# Changing a minibinder against a PAS domain-containing protein

The target is a PAS domain-containing protein from Bacteroidota.

Target sequence: MHKFPISKYKRYSELPLDELNTQKFAIYLIDFNWNYLFANAVACEVLNKTQDEVVGTSAFAGIEVDPEYSLFLKKVENGSVATINTISPATRKRVSVTGYPLEDCYYFAVSVLPDKEDLMNELRSQLKK

Starting binder sequence: SPMTMEEFEEKQMELIARFFEKLEEFLKNNADSPENGPEGIVELYDDFKESAKELAKEFKASQ

All structures here are models, and the effects on binding are predicted by scoring them, not measured.

## Trial 1: E39Q and E43D

Both changes are in the binder's second helix. E39 lies against target K3 and F25 and hydrogen-bonds to the backbone of F4, while E43 has no lasting contact.

The variant is a better predicted binder and becomes the best design so far, with both changes kept. Q39 retains K3 and F25 but loses the hydrogen bond, D43 grazes target M1, and binder L23 now meets target L113. A neutral amide may sit more comfortably than a carboxylate beside an aromatic ring, but neither change is tested alone.

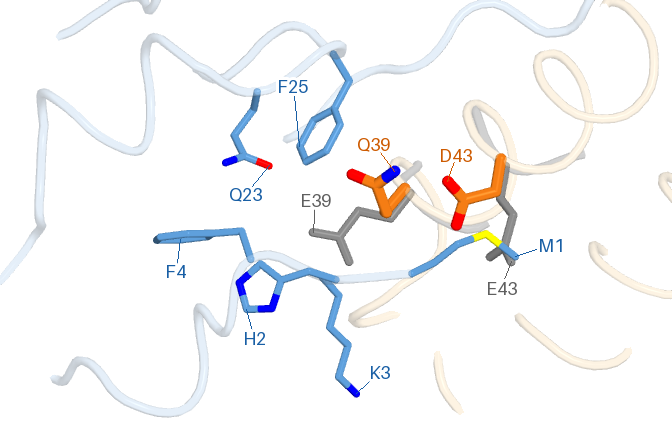
E39Q and E43D near target M1, K3, F4 and F25, with old side chains in gray, new ones in orange and target residues in blue. In every panel, a dashed line is a polar contact in that particular model; the text goes by what most predictions agree on, which may be fewer bonds.

## Trial 2: E35F and F48S

Binder E35 rests on target Y100. Farther along the second helix, F48 covers L119, E122 and L123 of the target's C-terminal helix.

Computed binding goes down sharply, and the pair is discarded. The model cannot place the binder with confidence, so there are no new contacts to read. Serine would leave much of the leucine surface uncovered, a plausible cause, though the bulky F35 could also contribute.

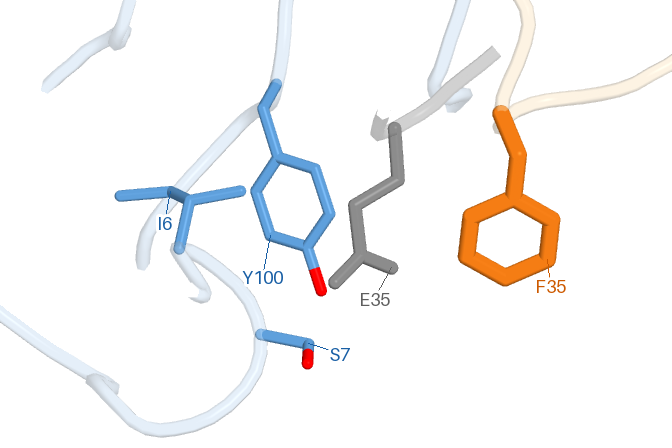
E35F with target I6, S7 and Y100.

## Trial 3: P38A and F48H

Binder P38 sits against target F25, T98 and A109, with a backbone hydrogen bond to S111. F48 is the ring over target L119, E122 and L123.

Predicted binding is essentially unchanged, and neither change is adopted. A38 keeps only F25 and A109. H48 stays on L119 and E122 and hydrogen-bonds to the L119 backbone. Target L123 loses binder residues 16 and 48 but gains A52, and binder M13 reaches target K116. Histidine may preserve enough of the flat ring to serve, or the changes may offset each other.

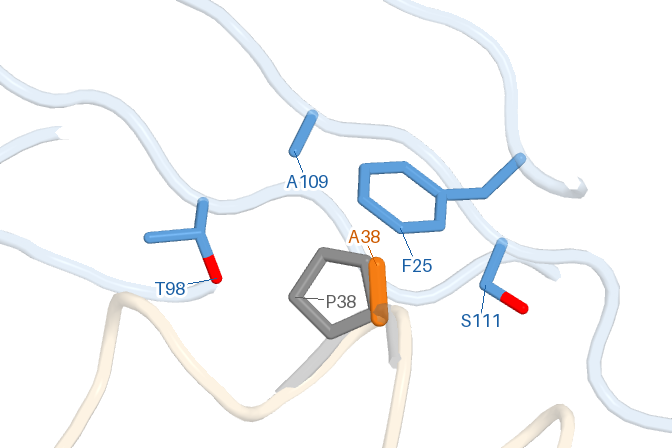
P38A among target F25, T98, A109 and S111.

## Trial 4: E10K and P38A

E10, in the binder's first helix, has no regular partner on the target. P38 again starts from its contacts with target F25, T98, A109 and S111.

This design is superior by the score, so both changes are carried forward. K10 stays clear of the target, and A38 again touches just F25 and A109. The contacts do not explain the gain. Alanine may suit the helix, or lysine may ease charge repulsion in this acidic binder, but the credit cannot be divided.

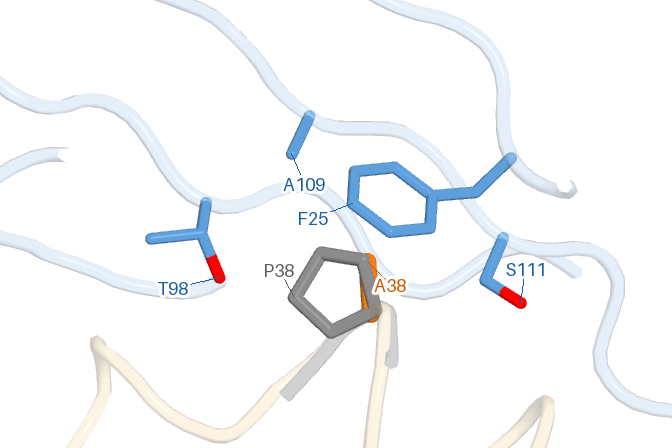
P38A beside target F25, T98, A109 and S111.

## Trial 5: E35H and Q39F

In the best design so far, binder E35 hydrogen-bonds to target S7, and Q39 lies against target K3 and F25.

The pair is predicted to weaken binding and is dropped. H35 turns to target F4, touching it and hydrogen-bonding to its backbone, while F39 spreads across H2, K3, F4 and F25. Binder A38, however, loses target A109. The added rings may engage the target's N-terminus at the cost of seating the helix against the strand.

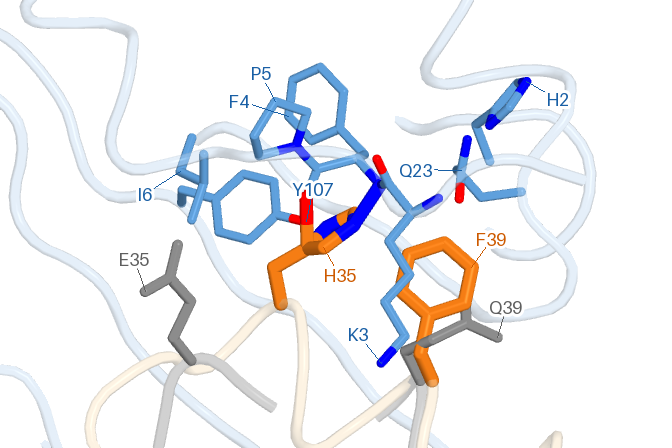
Q39F and E35H near target H2, K3, F4 and I6.

## Trial 6: F8L and N29E

Binder F8, early in the first helix, touches target L127. N29 makes no persistent contact.

Computed binding barely moves, and the best design so far stands. L8 still reaches L127, although binder F59 no longer does, and E29 finds no partner. Leucine seems an adequate hydrophobic substitute at this end of the interface.

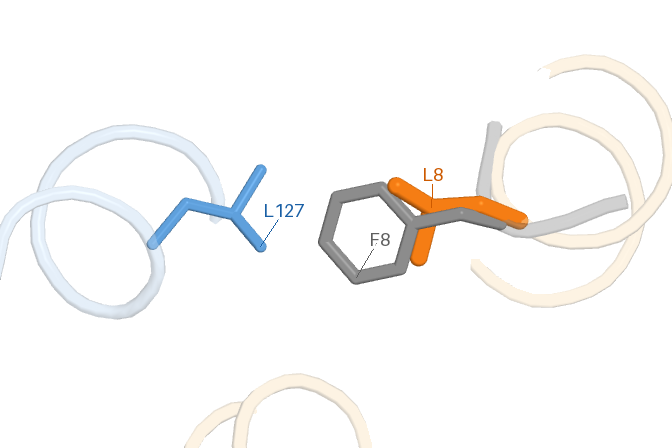
F8L beside target L127.

## Trial 7: Q12F and A52Y

These positions flank the target's C-terminal helix. Binder Q12 rests on target L123, while A52 only brushes L123 and Q126.

The result is a much poorer predicted binder, and it is set aside. F12 contacts target M120 and L123, and Y52 lies on E122 and Q126, hydrogen-bonding to E122. Binder F8 also gains L123. Against that, binder M13 loses M120, I16 loses L123 and F48 loses E122. The large rings probably crowd out existing packing, though either could be mainly responsible.

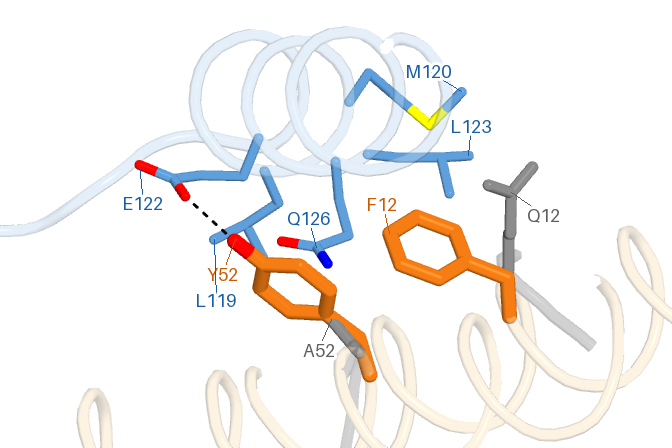
A52Y and Q12F around target M120, E122, L123 and Q126.

## Trial 8: L27S and I41S

Binder L27 lies on target N85 and L113, and I41 on S111 and L113, so the two binder helices meet the same target leucine.

Predicted binding is far weaker, and both serines are rejected. S27 hydrogen-bonds to N85 but leaves L113, while S41 only skims S96, S111 and L113. Binder A38 picks up target V110. The likely cost is the lost hydrophobic cover over L113, which a small polar side chain cannot supply.

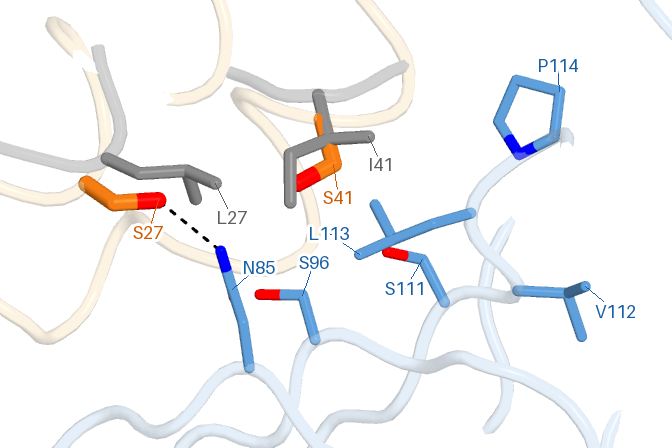
I41S and L27S near target N85, S96, S111 and L113.

## Trial 9: M5I and F8L

M5, near the binder's N-terminus, does not consistently touch the target. F8 contacts target L127.

The variant is about level by the score and is not retained. I5 stays away from the target, L8 keeps L127, and binder F59 again loses it. A second neutral result with F8L suggests that position 8 does not need a ring.

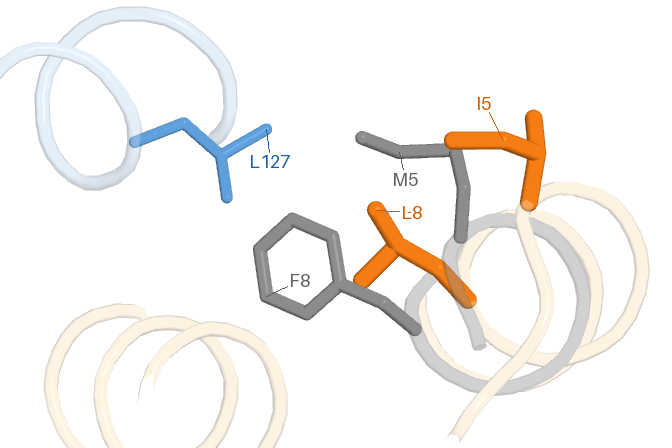
F8L and target L127.

## Trial 10: E14A and P34N

E14 in the binder's first helix has no stable contact. P34, at the start of the second, leans on V81 in a target loop.

There is no appreciable change in predicted binding, so neither is kept. A14 makes no contact, and N34 lightly touches target T83 and T98. Binder S33 takes over the contact with V81, which may compensate for losing the proline.

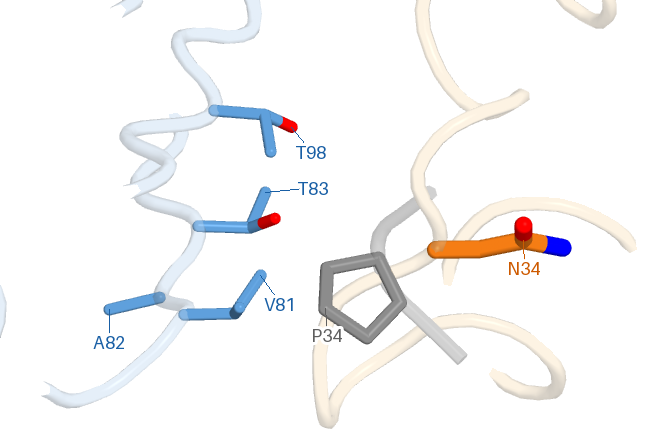
P34N with target V81, T83 and T98.

## Trial 11: P34L and K49H

Binder P34 touches target V81, and K49 lies along E122 on the target's C-terminal helix.

These changes are predicted to weaken binding greatly and go no further. L34 leaves V81 and barely reaches T83 and T98. H49 hydrogen-bonds to target E122 and Q126, while binder Y45 gains a hydrogen bond to E122 and loses P114. The new polar bonds may be poor compensation for the lost packing, and histidine also gives up most of the positive charge beside E122.

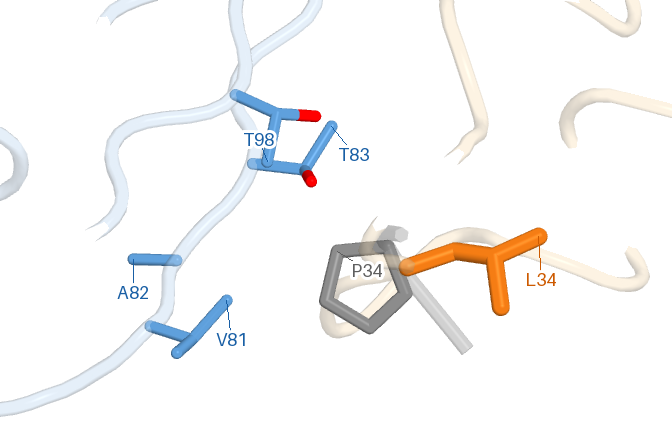
P34L with target V81, T83 and T98.

## Trial 12: Q12N and N29E

Binder Q12 contacts target L123, whereas N29 has no regular partner.

Predicted binding stays about the same, and the best design so far is unchanged. N12 still touches L123, E29 remains free, and binder P34 adds target T83. A shorter amide apparently fits here without disturbing its neighbors.

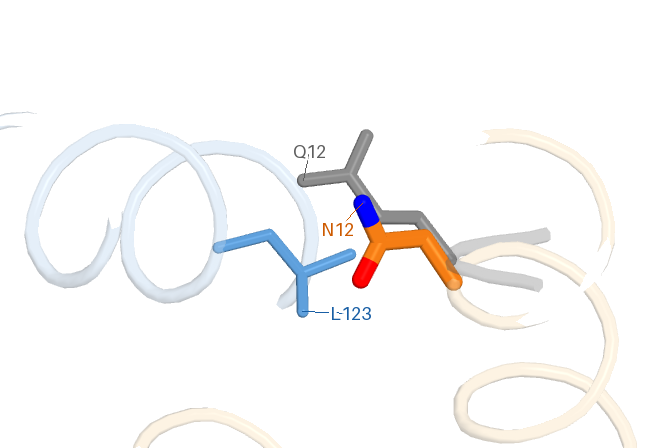
Q12N beside target L123.

## Trial 13: E35A and K49R

Binder E35 hydrogen-bonds to target S7, and K49 rests against target E122.

The design is neither clearly superior nor inferior by the score, and is not taken forward. A35 gives up S7 and settles on target Y100, while R49 keeps E122 and forms a salt bridge with it. Either these polar interactions are worth little, as is common near solvent, or the loss and gain cancel.

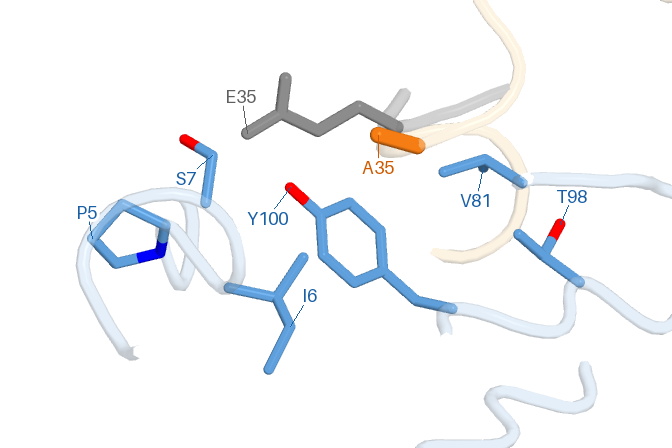
E35A near target S7 and Y100.

## Trial 14: F20V and F48L

Binder F20 lies over target D115, K116 and L119. From the other binder helix, F48 covers target L119, E122 and L123.

Computed binding drops steeply, and the variant is abandoned. V20 has no lasting contact, and L48 holds only L119, although binder A52 gains L123. Both replacements are hydrophobic, so the problem is probably reach and shape: they cannot cover the surface around L119 as the rings do.

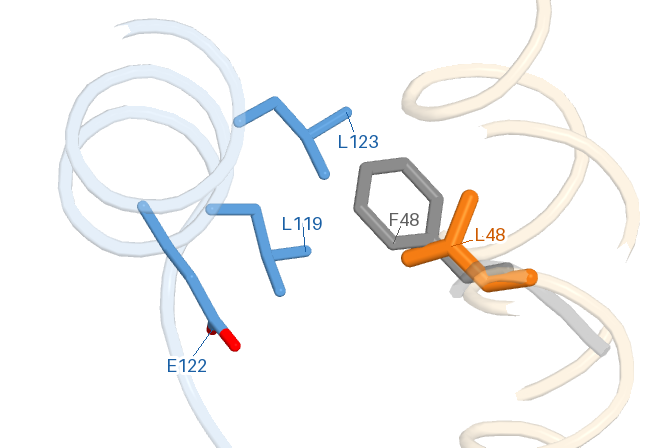
F48L against target L119, E122 and L123.

## Trial 15: P34T and A52H

Binder P34 sits on target V81, and A52 makes glancing contact with target L123 and Q126.

Predicted binding is weaker, so the pair is left behind. T34 keeps V81. H52 presses against L123, Q126 and L127 and hydrogen-bonds to Q126, which also gains backbone hydrogen bonds involving binder K49 and K53. But binder I16 loses L123, L23 loses L113 and A56 loses Q126. As with tyrosine, a ring at 52 may displace other packing, though it is never tested alone.

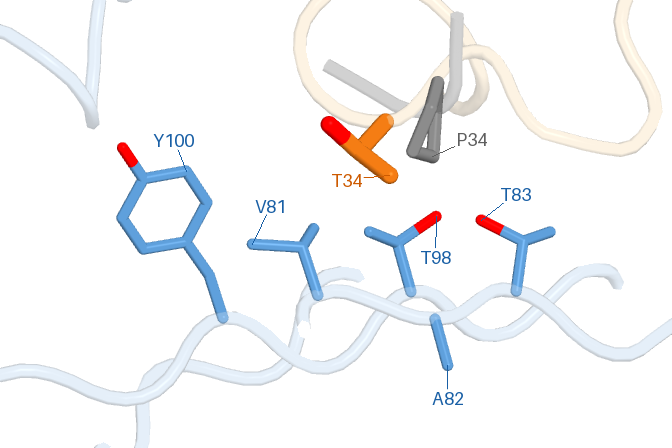
P34T with target V81, T83 and T98.

## Trial 16: D46G and K53R

In the binder's second helix, D46 forms a salt bridge with target K24, and K53 touches target Q126.

Computed binding holds roughly steady, and neither change is kept. G46 makes no contact, R53 only grazes Q126, and binder Q39 loses target K3. The salt bridge appears to contribute little, perhaps because water competes for both charges.

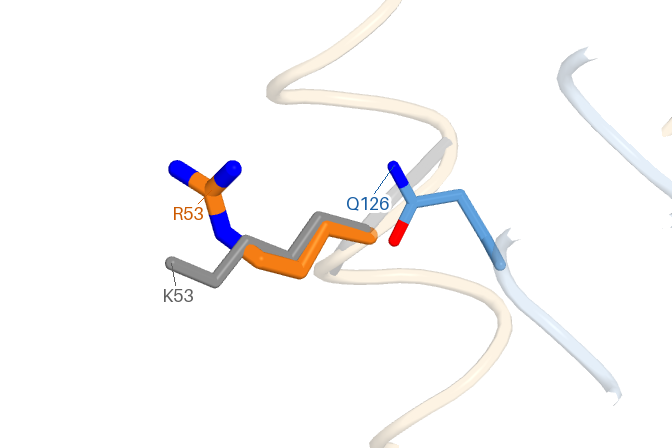
K53R beside target Q126.

## Trial 17: D46N and K53R

The same positions change again, with binder D46 starting out paired to target K24 and K53 lying on target Q126.

This is a comparable predicted binder, and the best design so far remains in place. N46 has no steady partner, and R53 again just brushes Q126. Losing the salt bridge twice without a clear penalty supports the view that it is dispensable.

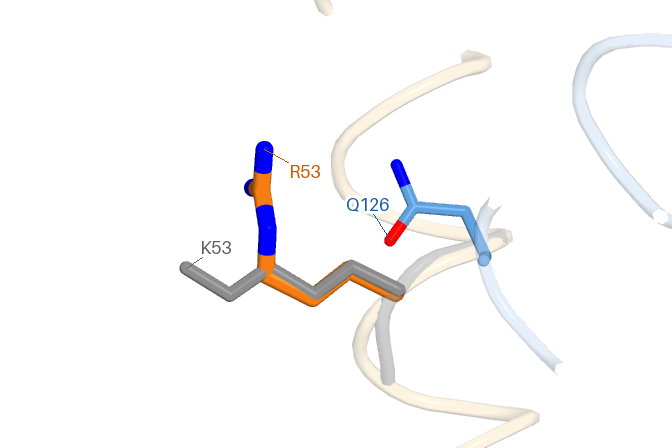
K53R and target Q126.

## Trial 18: L27Y and Y45L

Binder L27 contacts target N85 and L113. Y45, in the second helix, covers target P114 and L119, where a loop leads into the C-terminal helix.

The variant is markedly inferior by the score and is discarded. The binder shifts on the target: Y27 lands on target R94, and L45 keeps only L119. Binder Q12 and I16 reach L127 and F19 reaches L123, while F8 loses L127, Q12 loses L123 and M13 loses M120. Added bulk at 27, the missing ring at 45, or both probably upset the fit along the helix.

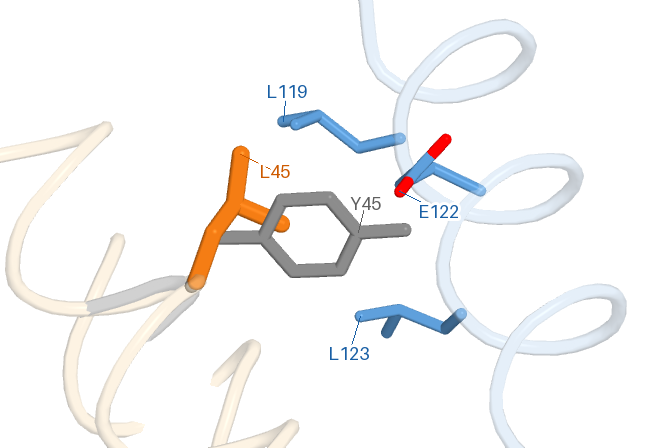
Y45L near target L119, E122 and L123, with the old binder overlaid on the new pose.

## The best design overall

The best design comes from trial 4 and carries E10K, P38A, E39Q and E43D. Its predicted binding is stronger than that of the starting binder, and its interface is modelled with confidence.

Final binder sequence: SPMTMEEFEKKQMELIARFFEKLEEFLKNNADSPENGAQGIVDLYDDFKESAKELAKEFKASQ

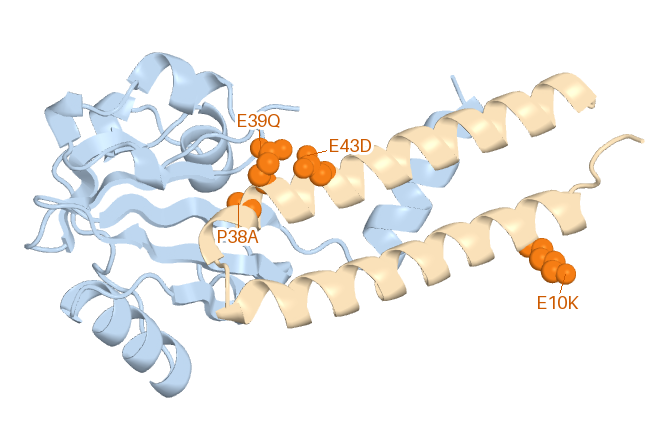
The whole final complex, with the target in pale blue, the binder in pale orange and side chains that differ from the start as orange spheres.

## What this target wants from a binder

The predictions favor close hydrophobic cover of target L113, P114 and the helical face formed by L119, M120, L123 and L127. Binder I16, F19, F20, Y45 and F48 supply much of it, with L23, L27 and I41 around L113. Because the changes came in pairs, individual preferences are inferred, but they point to rings at 20, 45 and 48, where histidine may also serve, and aliphatic side chains at 27 and 41.

Beside target F25, the favored design has a small alanine at binder position 38 and a neutral glutamine at 39. Its K10 and D43 make little or no contact. Position 8 accepts leucine, position 12 a shorter amide and position 49 arginine, and the salt bridge from 46 seems optional.

The predictions argue against shrinking the central hydrophobic side chains or adding rings at binder positions 12, 35, 39 and 52. New hydrogen bonds and extra contacts repeatedly accompany weaker computed binding when existing packing is lost, so preserving that packing comes first.